The binder covers a largely greasy surface on the target, where phenylalanine and alanine side chains from neighboring strands lie side by side. Lysines and glutamates dot its edges, and a loop rich in proline leads from it into the glycines at the chain's end. The target is the molybdopterin synthase sulfur carrier subunit from Alphaproteobacteria, a small protein whose family carries sulfur on its C-terminal glycine for building the molybdenum cofactor. All the structures and binding outcomes described here are calculated, not measured.

Target sequence: MKILYFSWLKEKVGKSLEEIEKPNEVHSIKDLIEFLENSSANHQNAFKHLKSIKVAVNKEFADFETLINEKDEIAFFPPVTGG

Starting binder sequence: ESERAKLRRLVKALAFLIEEPKLIDNPGRDRALRGLEKYYKIAARAYRNKGLSEKQIKKVIERIKKGLRKVAKFAKKMGMENMAVMIEYVVESV

Predicted starting complex, target first:
Amino acid sequence: MKILYFSWLKEKVGKSLEEIEKPNEVHSIKDLIEFLENSSANHQNAFKHLKSIKVAVNKEFADFETLINEKDEIAFFPPVTGG
Amino acid sequence: ESERAKLRRLVKALAFLIEEPKLIDNPGRDRALRGLEKYYKIAARAYRNKGLSEKQIKKVIERIKKGLRKVAKFAKKMGMENMAVMIEYVVESV
Repeated sequence: MKILYFSWLKEKVGKSLEEIEKPNEVHSIKDLIEFLENSSANHQNAFKHLKSIKVAVNKEFADFETLINEKDEIAFFPPVTGG
Repeated sequence: ESERAKLRRLVKALAFLIEEPKLIDNPGRDRALRGLEKYYKIAARAYRNKGLSEKQIKKVIERIKKGLRKVAKFAKKMGMENMAVMIEYVVESV
């Protein structure tokens, strides 16, 4: 699966894009965020700092309950209120 | 993906983006919101018109993208950078 980080999220994560093999236990966006938070300190800091993160799945804005598949493209954005 | 499918995604994306700026405390907020609402109405009207060809829909999408780029530029100038990034993402997604 392909993961994109926008705005200052890419600076906190240290990359604008990453490709991962979707873990079998990851089914939703919520599950993916928990997996990423546990994968490195940079990811933990990026996601812990943002309680109202925005997400798109395959170019459509989505909620955290949205189910995801191995070949999906996921985009993360910081909340707009910080602007 | 057909141009009509792209237009449907654009209508949904603009409906989403209209709600997000209402939470911003910035003097440019209302002007940026009016810009998003303008292009939402154009997109929604075009999507409801079942008689448009794929070529006509493509022209409507390009008109909307051009306008949204201006809204994003204004939003960035006013310090609403996260809003501008989301608008640019929508533009590049269709």

The binder is a small helical protein of 94 residues that meets the target with its first and fourth helices. On helix 1, the binder's A13, F16 and L17 rest on the target's F61, K12 forms a salt bridge with the target's E60, and E20 forms another with the target's K54. On helix 4, the binder's Y89 lies across the target's F6, A56, K59, A75 and F77, with V85, M86 and V90 adding greasy contacts nearby. The binder's N82 reaches the target's S7 and the loop at P78 and P79. This starting design is the first baseline.

The first design carries E20Y/S93W, one substitution on each of the two contacting helices. In the baseline, E20 packs against the target's K54 and V80 and pairs its negative charge with K54, while S93 rests on the target's K59. The design is predicted to bind much worse, so the baseline stays. Y20 still packs on K54 and V80 and its side chain hydrogen-bonds to the backbone of P78 and V80, while W93 spreads over the target's A56, K59, E60 and F61. The new contacts are plentiful, but two bulky rings may fit poorly where smaller side chains sat; the pair does not show which one matters more.

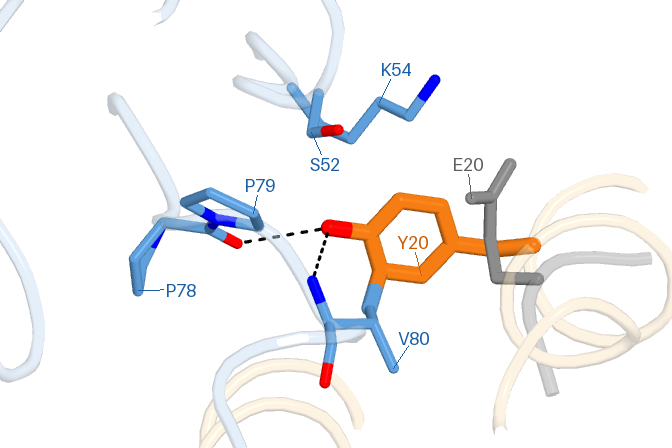
Close-up of E20Y, with the old side chain in gray, the new one in orange and the target's S52, K54, P78, P79 and V80 in blue. The close-ups each come from a single predicted structure, whose polar contacts are dashed; the discussion ignores those that don't recur across predictions.

The next design, F16L/E20D, makes two side chains on helix 1 smaller. The binder's F16 packs on the target's F61, and E20 has the contacts with K54 and V80 already described. Together the substitutions are predicted to impair binding, and the baseline is unchanged. L16 still touches F61, and D20 keeps the salt bridge with K54 and the packing on V80, but the binder's L17 loses its hold on F61. Leucine has no aromatic ring to set against F61, which may account for part of the loss, though the shorter acid could contribute too.

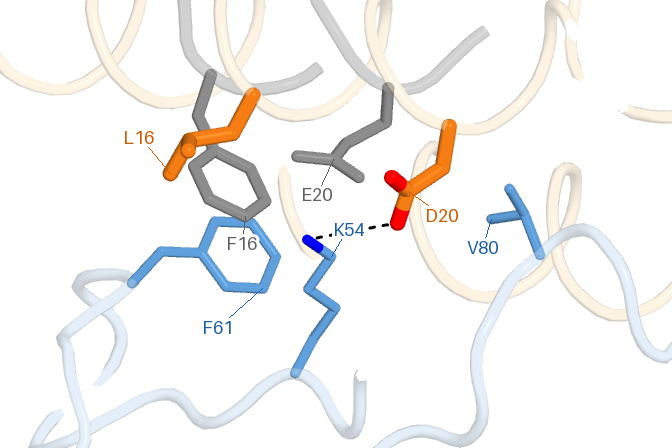
Close-up of E20D and F16L beside the target's K54, F61 and V80.

E20Q/E92A removes two negative charges from the binder. E20 is the partner of the target's K54, whereas E92, on helix 4, has no steady contact with the target. Predicted affinity increases, and this design becomes the new baseline. Q20 packs on the target's V80, the salt bridge with K54 is gone, and the binder's M83 now packs on V80 as well. Losing a salt bridge would not by itself suggest a gain; perhaps a neutral side chain gives up its water more cheaply here. The two substitutions are not separated, so neither can claim the credit.

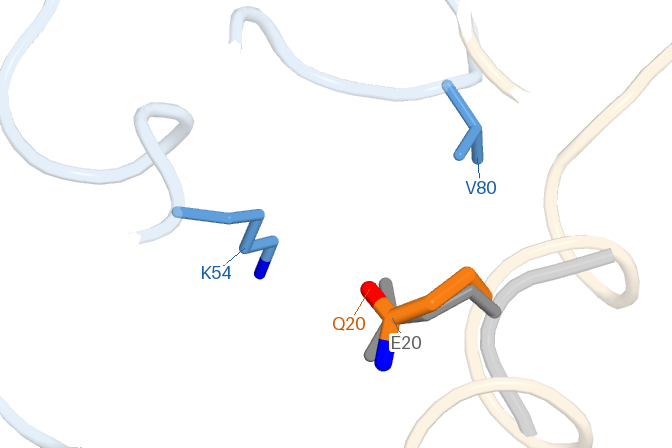
Close-up of E20Q beside the target's K54 and V80.

F16I/E81H comes next, built on that new baseline. Here F16 packs on the target's K54 and F61, and E81, at the start of helix 4, shares a backbone-to-backbone hydrogen bond with the target's G83. The combination is predicted to be strongly harmful and is not kept. I16 holds on to F61 but not K54, H81 has no steady contact, and the binder's L17 and N82 lose contacts with F61 and with the backbone of G82. New polar contacts from the binder's R8 to E60 and R9 to the backbone of K59 do not make up for this in the prediction. The missing aromatic ring at position 16 is one plausible reason, but E81H clouds the reading.

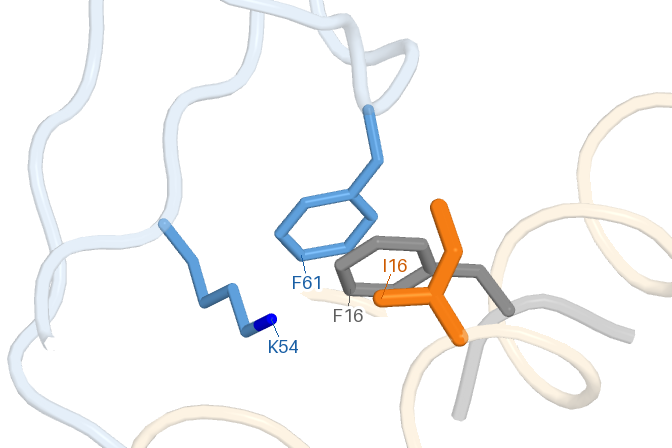
Close-up of F16I beside the target's K54 and F61.

In Q20K/M80L, a positive charge replaces the neutral Q20, which packs on the target's V80, and leucine replaces M80, a loop residue that only grazes the target's G83. Predicted affinity is far lower, and the baseline holds. Neither K20 nor L80 finds a steady contact; the binder's I24 also comes away from V80, and E81 loses its backbone hydrogen bond with G83. A lysine at position 20 brings a like charge toward the target's K54, which probably does not help, although M80L may share the blame.

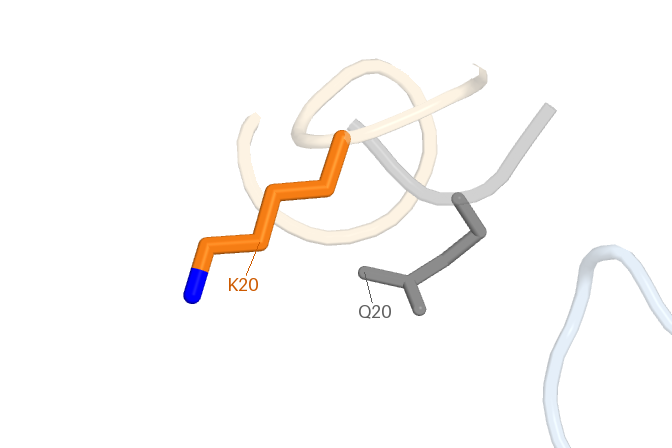
Close-up of Q20K, with the old binder laid onto the new pose and no target residue close enough to be drawn.

F16W/V85S enlarges one greasy side chain and swaps another for a small polar one. F16 packs on the target's K54 and F61; V85, on helix 4, packs on the target's F6. This design is predicted to bind worse than the baseline, which remains in place. W16 keeps both of its predecessor's contacts, while S85 does no more than skim F6, S7 and F77, and the binder's M86 loses F61. A polar serine is a weak partner for F6, a likely part of the cost, but the tryptophan cannot be cleared.

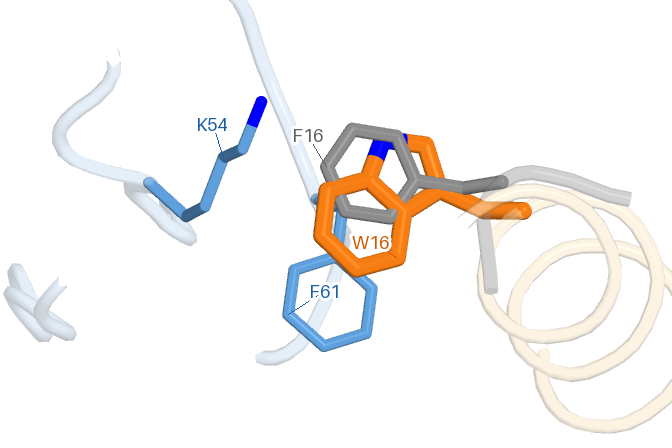
Close-up of F16W beside the target's K54 and F61.

I42Q is a single substitution on helix 2, away from the interface, where I42 has no steady contact with the target. It is predicted to be close to neutral, and the baseline is retained. Q42 makes no steady contact either, and the one recorded change is that the binder's N82 loses a hydrogen bond to the backbone of the target's G82. The distance from the target fits the small effect.

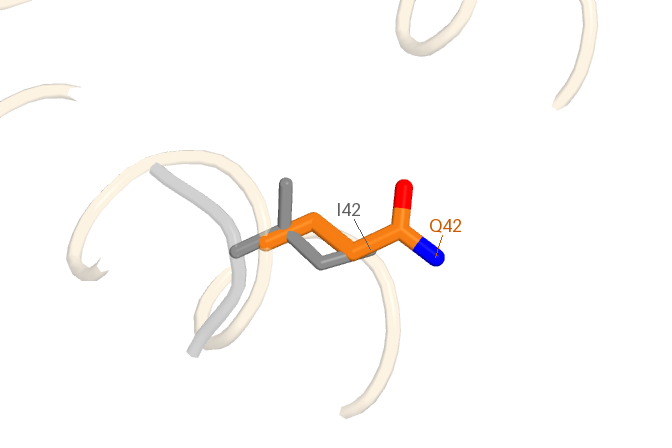
Close-up of I42Q, where no target residue is close enough to be drawn.

N82H/S93E changes two polar positions on helix 4. N82 is richly connected: its side chain hydrogen-bonds to the target's S7 and to the backbone of P79 and G82, its backbone bonds with that of G83, and it packs on P78, V80 and G83. S93 rests on the target's K59. The pair is predicted to impair binding, so it is set aside. H82 turns to the target's W8, with a hydrogen bond and packing, and also touches P78, G82 and G83, but the bonds to S7 and P79 are lost. E93 gains a salt bridge with K59 yet sits near the target's E73, whose like charge may offset that gain. The two effects cannot be told apart.

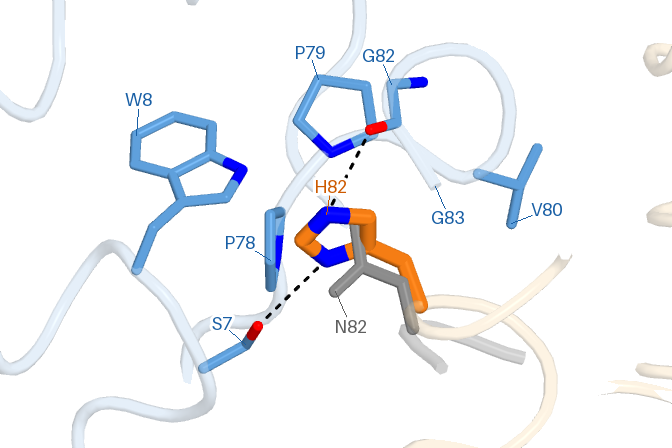
Close-up of N82H beside the target's S7, W8, P78, P79, V80, G82 and G83.

F16G/Y89A cuts back two aromatic side chains at once. F16 packs on the target's K54 and F61, and Y89 covers F6, A56, K59, A75 and F77. Predicted affinity drops steeply, and the baseline stands. The model no longer settles on a trustworthy way for the binder to sit, so there are no new contacts to read. Removing two large aromatic surfaces from a greasy patch is a sufficient explanation, though not one that divides the loss between them.

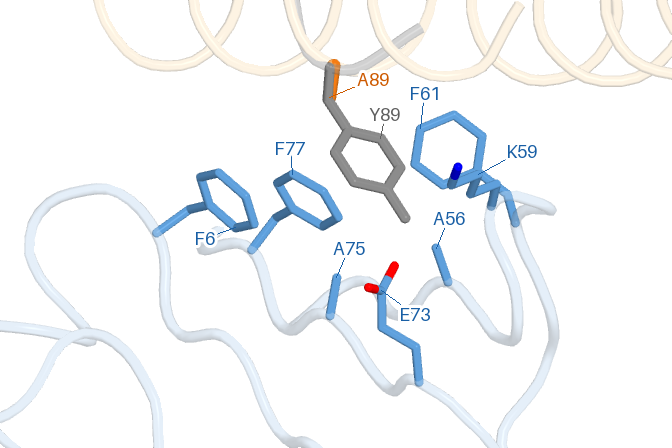
Close-up of Y89A, with the variant laid onto the earlier design's pose beside the target's F6, A56, K59, F61, E73, A75 and F77.

I87L/S93N makes two modest exchanges on helix 4. I87 has no steady contact with the target, and S93 packs on the target's K59. Predicted binding is essentially unchanged, and the baseline carries on. L87 still has no steady contact, and N93 packs on K59 as the serine did. Both residues at position 93 are small, neutral and polar, which probably explains why little changes.

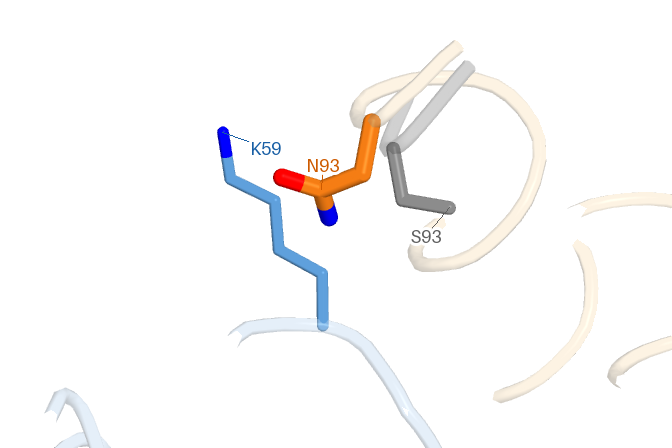
Close-up of S93N beside the target's K59.

M80N/E81Q alters the start of helix 4 and the loop just before it. M80 grazes the target's G83, and E81 bonds to G83 backbone to backbone. The design is predicted to be harmful, and the baseline is kept. N80 only brushes G82, and Q81 has no steady contact. The binder's Q20 gains a hydrogen bond to K54 and M86 reaches V80, while I24 leaves V80 and N82 no longer packs on G83. Weaker contact with the target's glycine end may be behind the result, but the pair leaves open which substitution is responsible.

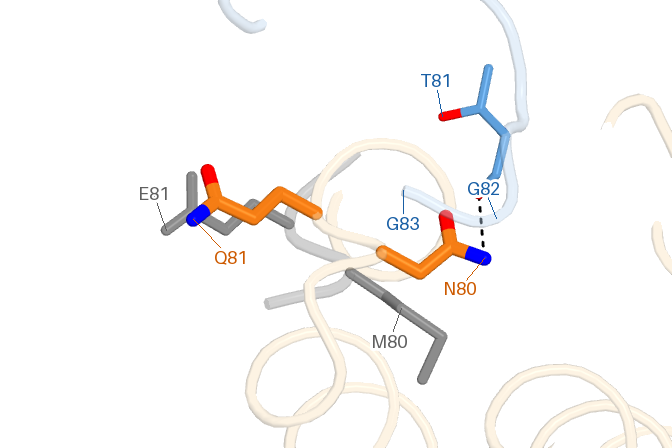
Close-up of M80N and E81Q beside the target's T81, G82 and G83.

N26G is a lone substitution in the loop after helix 1, where N26 has no steady contact with the target. It is predicted to impair binding and does not go forward. G26 touches nothing either, yet contacts elsewhere fade: the binder's E81 loses its backbone bond with G83, and N82 loses its bond to the backbone of G82 and its packing on G83. Glycine is the most flexible residue, so a looser loop may disturb the binder's shape from a distance.

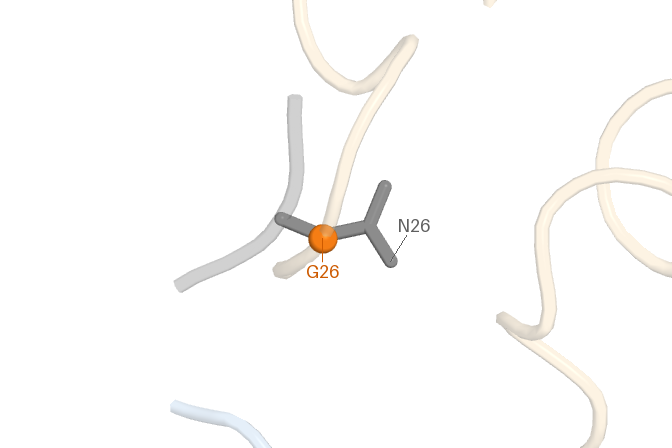
Close-up of N26G, where no target residue is close enough to be drawn.

D30E/M86L pairs a distant exchange with one at the interface. D30, on helix 2, has no steady contact with the target; M86 packs on the target's K54, F61 and F77. Predicted affinity is higher, and the design becomes the baseline. L86 keeps all three of those contacts, and E30 still makes none. Around them, the binder's L23 gains V80, while A13 and L17 lose their packing on F61 and N82 its bond to the backbone of G82. The contacts do not explain the improvement, and the two substitutions remain untested apart.

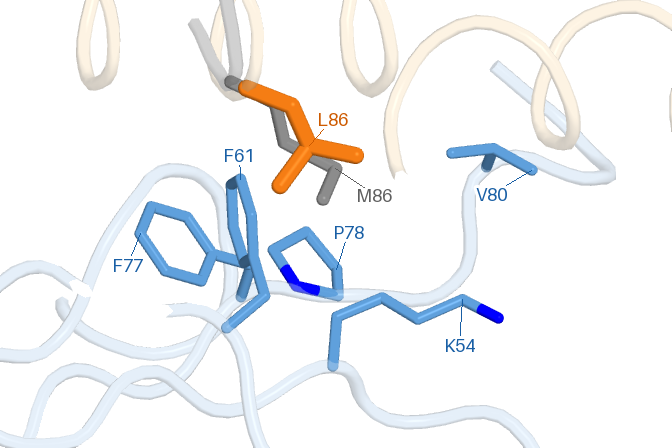
Close-up of M86L beside the target's K54, F61, F77, P78 and V80.

A13L puts a larger greasy side chain on helix 1, where A13 just grazes the target's F61. Tested alone, it is predicted to bind worse, and the baseline is not replaced. L13 packs properly on F61, the binder's R9 gains K59, and L86 exchanges K54 for V80. More contact does not bring stronger predicted binding here; the likeliest reason is that leucine's extra bulk crowds a tight spot.

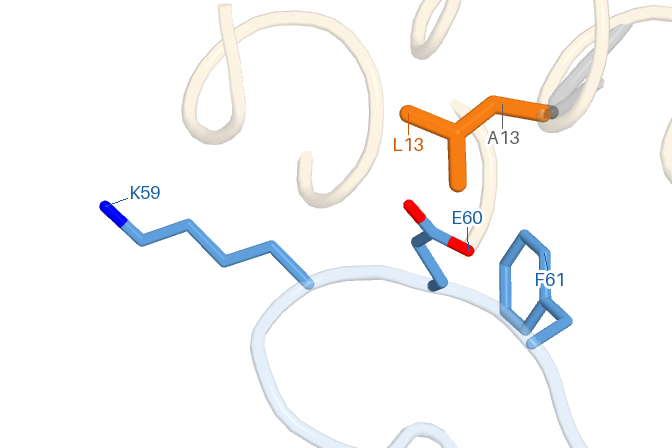
Close-up of A13L beside the target's K59, E60 and F61.

P21V changes a residue near the end of helix 1 that has no steady contact with the target. This single substitution is predicted to be helpful, and its design is the new baseline. V21 does not touch the target either. Nearby, the binder's L86 exchanges K54 for V80, L23 lets go of V80, and N82 loses its backbone bond with G83. These mixed shifts do not account for the gain, which may come from within the binder itself.

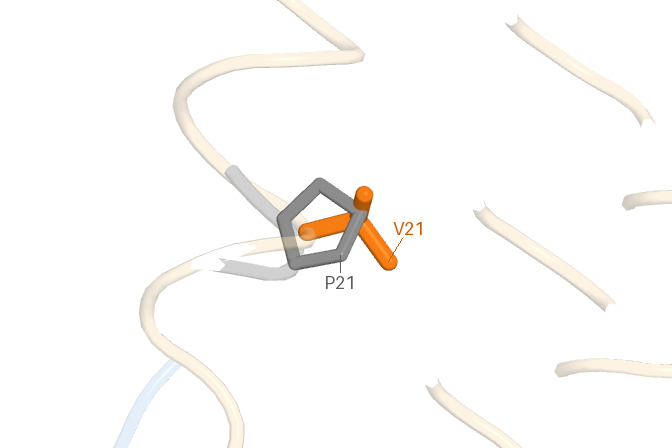
Close-up of P21V, where no target residue is close enough to be drawn.

F16S tests position 16 on its own, replacing the aromatic ring that packs on the target's K54 and F61 with a small polar side chain. Predicted affinity decreases, and the baseline remains. S16 forms a hydrogen bond with K54 and still touches F61. That bond evidently does not compensate in the prediction, probably because serine offers much less greasy surface to F61.

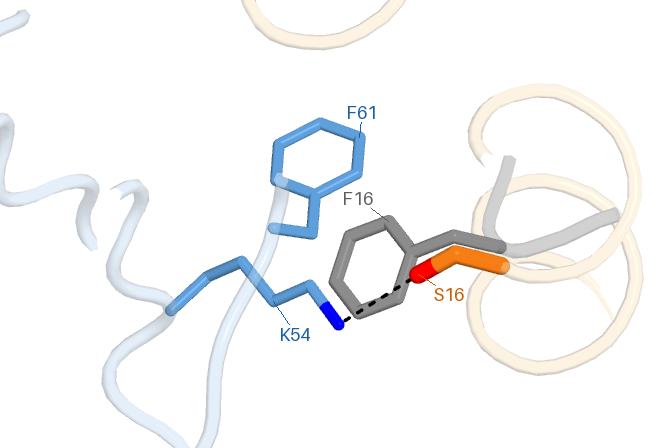
Close-up of F16S beside the target's K54 and F61.

Q20E/Y89L restores the original acid at position 20 and removes the aromatic ring at position 89. Q20 packs on the target's K54 and V80; Y89 packs on F6, A56, K59, F61, A75 and F77. The design is predicted to bind far worse and is dropped. No dependable placement of the binder emerges, so its contacts cannot be compared. Leucine is greasy but lacks tyrosine's broad ring, which may be the main loss, since glutamate at position 20 is compatible with a well-placed binder in the starting design.

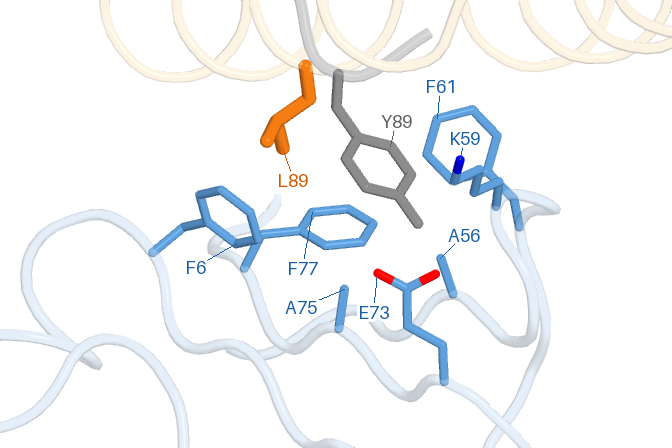
Close-up of Y89L beside the target's F6, A56, K59, F61, E73, A75 and F77.

K12R/Y89Q combines a like-for-like charge with another replacement of the tyrosine. K12 grazes the target's E60, and Y89 has the same wide set of contacts as before. The combination is predicted to be severely harmful, leaving the baseline as it was. Again the model finds no reliable pose. K12R preserves the positive charge, so the more likely culprit is glutamine, a polar side chain without a ring in a greasy setting, although the pair does not prove it.

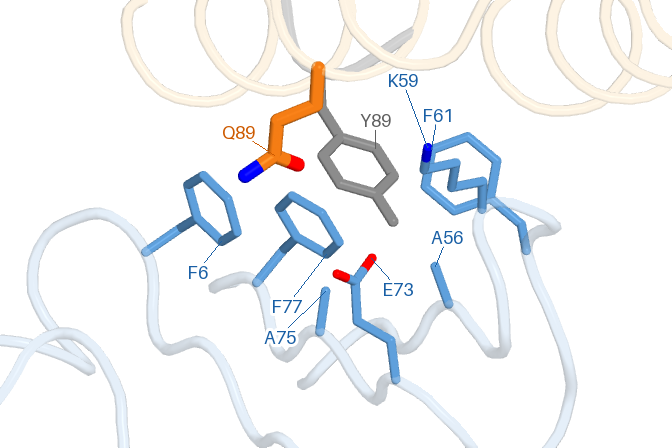
Close-up of Y89Q, with the variant laid onto the earlier design's pose beside the target's F6, A56, K59, F61, E73, A75 and F77.

The best design overall is therefore the one that arrived with P21V. It differs from the start by E20Q, P21V, D30E, M86L and E92A, and is predicted to bind far better than the starting design.

Final binder sequence: ESERAKLRRLVKALAFLIEQVKLIDNPGRERALRGLEKYYKIAARAYRNKGLSEKQIKKVIERIKKGLRKVAKFAKKMGMENMAVLIEYVVASV

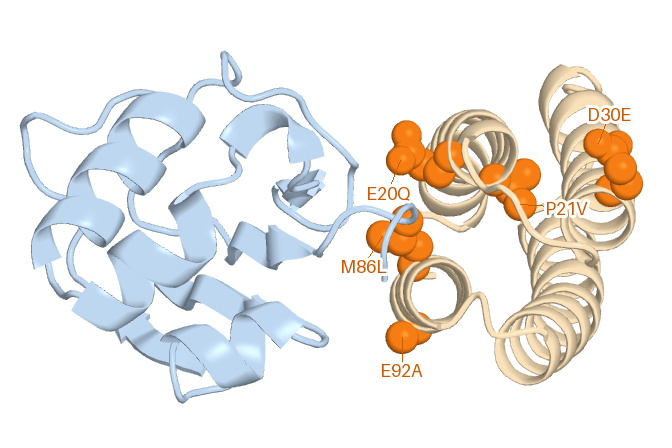
The whole final complex, with the target in pale blue, the binder in pale orange and the side chains that differ from the start as orange spheres.

What the predictions favor for this target is a greasy, aromatic core with small or neutral side chains around it. The binder's Y89 is the likely centerpiece, spanning the target's F6, A56, K59, F61, A75 and F77. Alanine, leucine and glutamine there all accompany severe predicted losses, always with a second substitution, so the case for keeping tyrosine is strong but not isolated. At position 16, phenylalanine suits the target's F61 and K54. Serine alone is predicted to weaken binding, and leucine, isoleucine, tryptophan and glycine all appear in weaker combinations.

Position 86 accepts a greasy side chain against the target's F61 and F77, with leucine part of a favorable pair. Valine at position 85 is a sensible match for F6, and the one design with serine there is predicted to be worse, though F16 changes with it. Position 13 favors alanine over the bulkier leucine, a comparison made in isolation.

Near the target's K54 and V80, position 20 seems to favor neutral glutamine, even at the cost of a salt bridge; the evidence for it comes from a pair, and lysine and tyrosine appear only in much weaker ones. At position 93, beside K59, small and neutral serine or asparagine looks safe, while tryptophan and glutamate bring no visible benefit in their combinations. Asparagine at position 82 is worth keeping for its polar contacts with S7 and the proline loop, with the caution that histidine was tried only alongside S93E.

Residues that do not touch the target still count. P21V is predicted to help and N26G to hurt, each on its own, so the loop and helix end that support the interface deserve care. The predictions advise against trading away aromatic surface for a single hydrogen bond, placing like charges near K54 or E73, and assuming that a larger side chain or an added contact must mean tighter binding.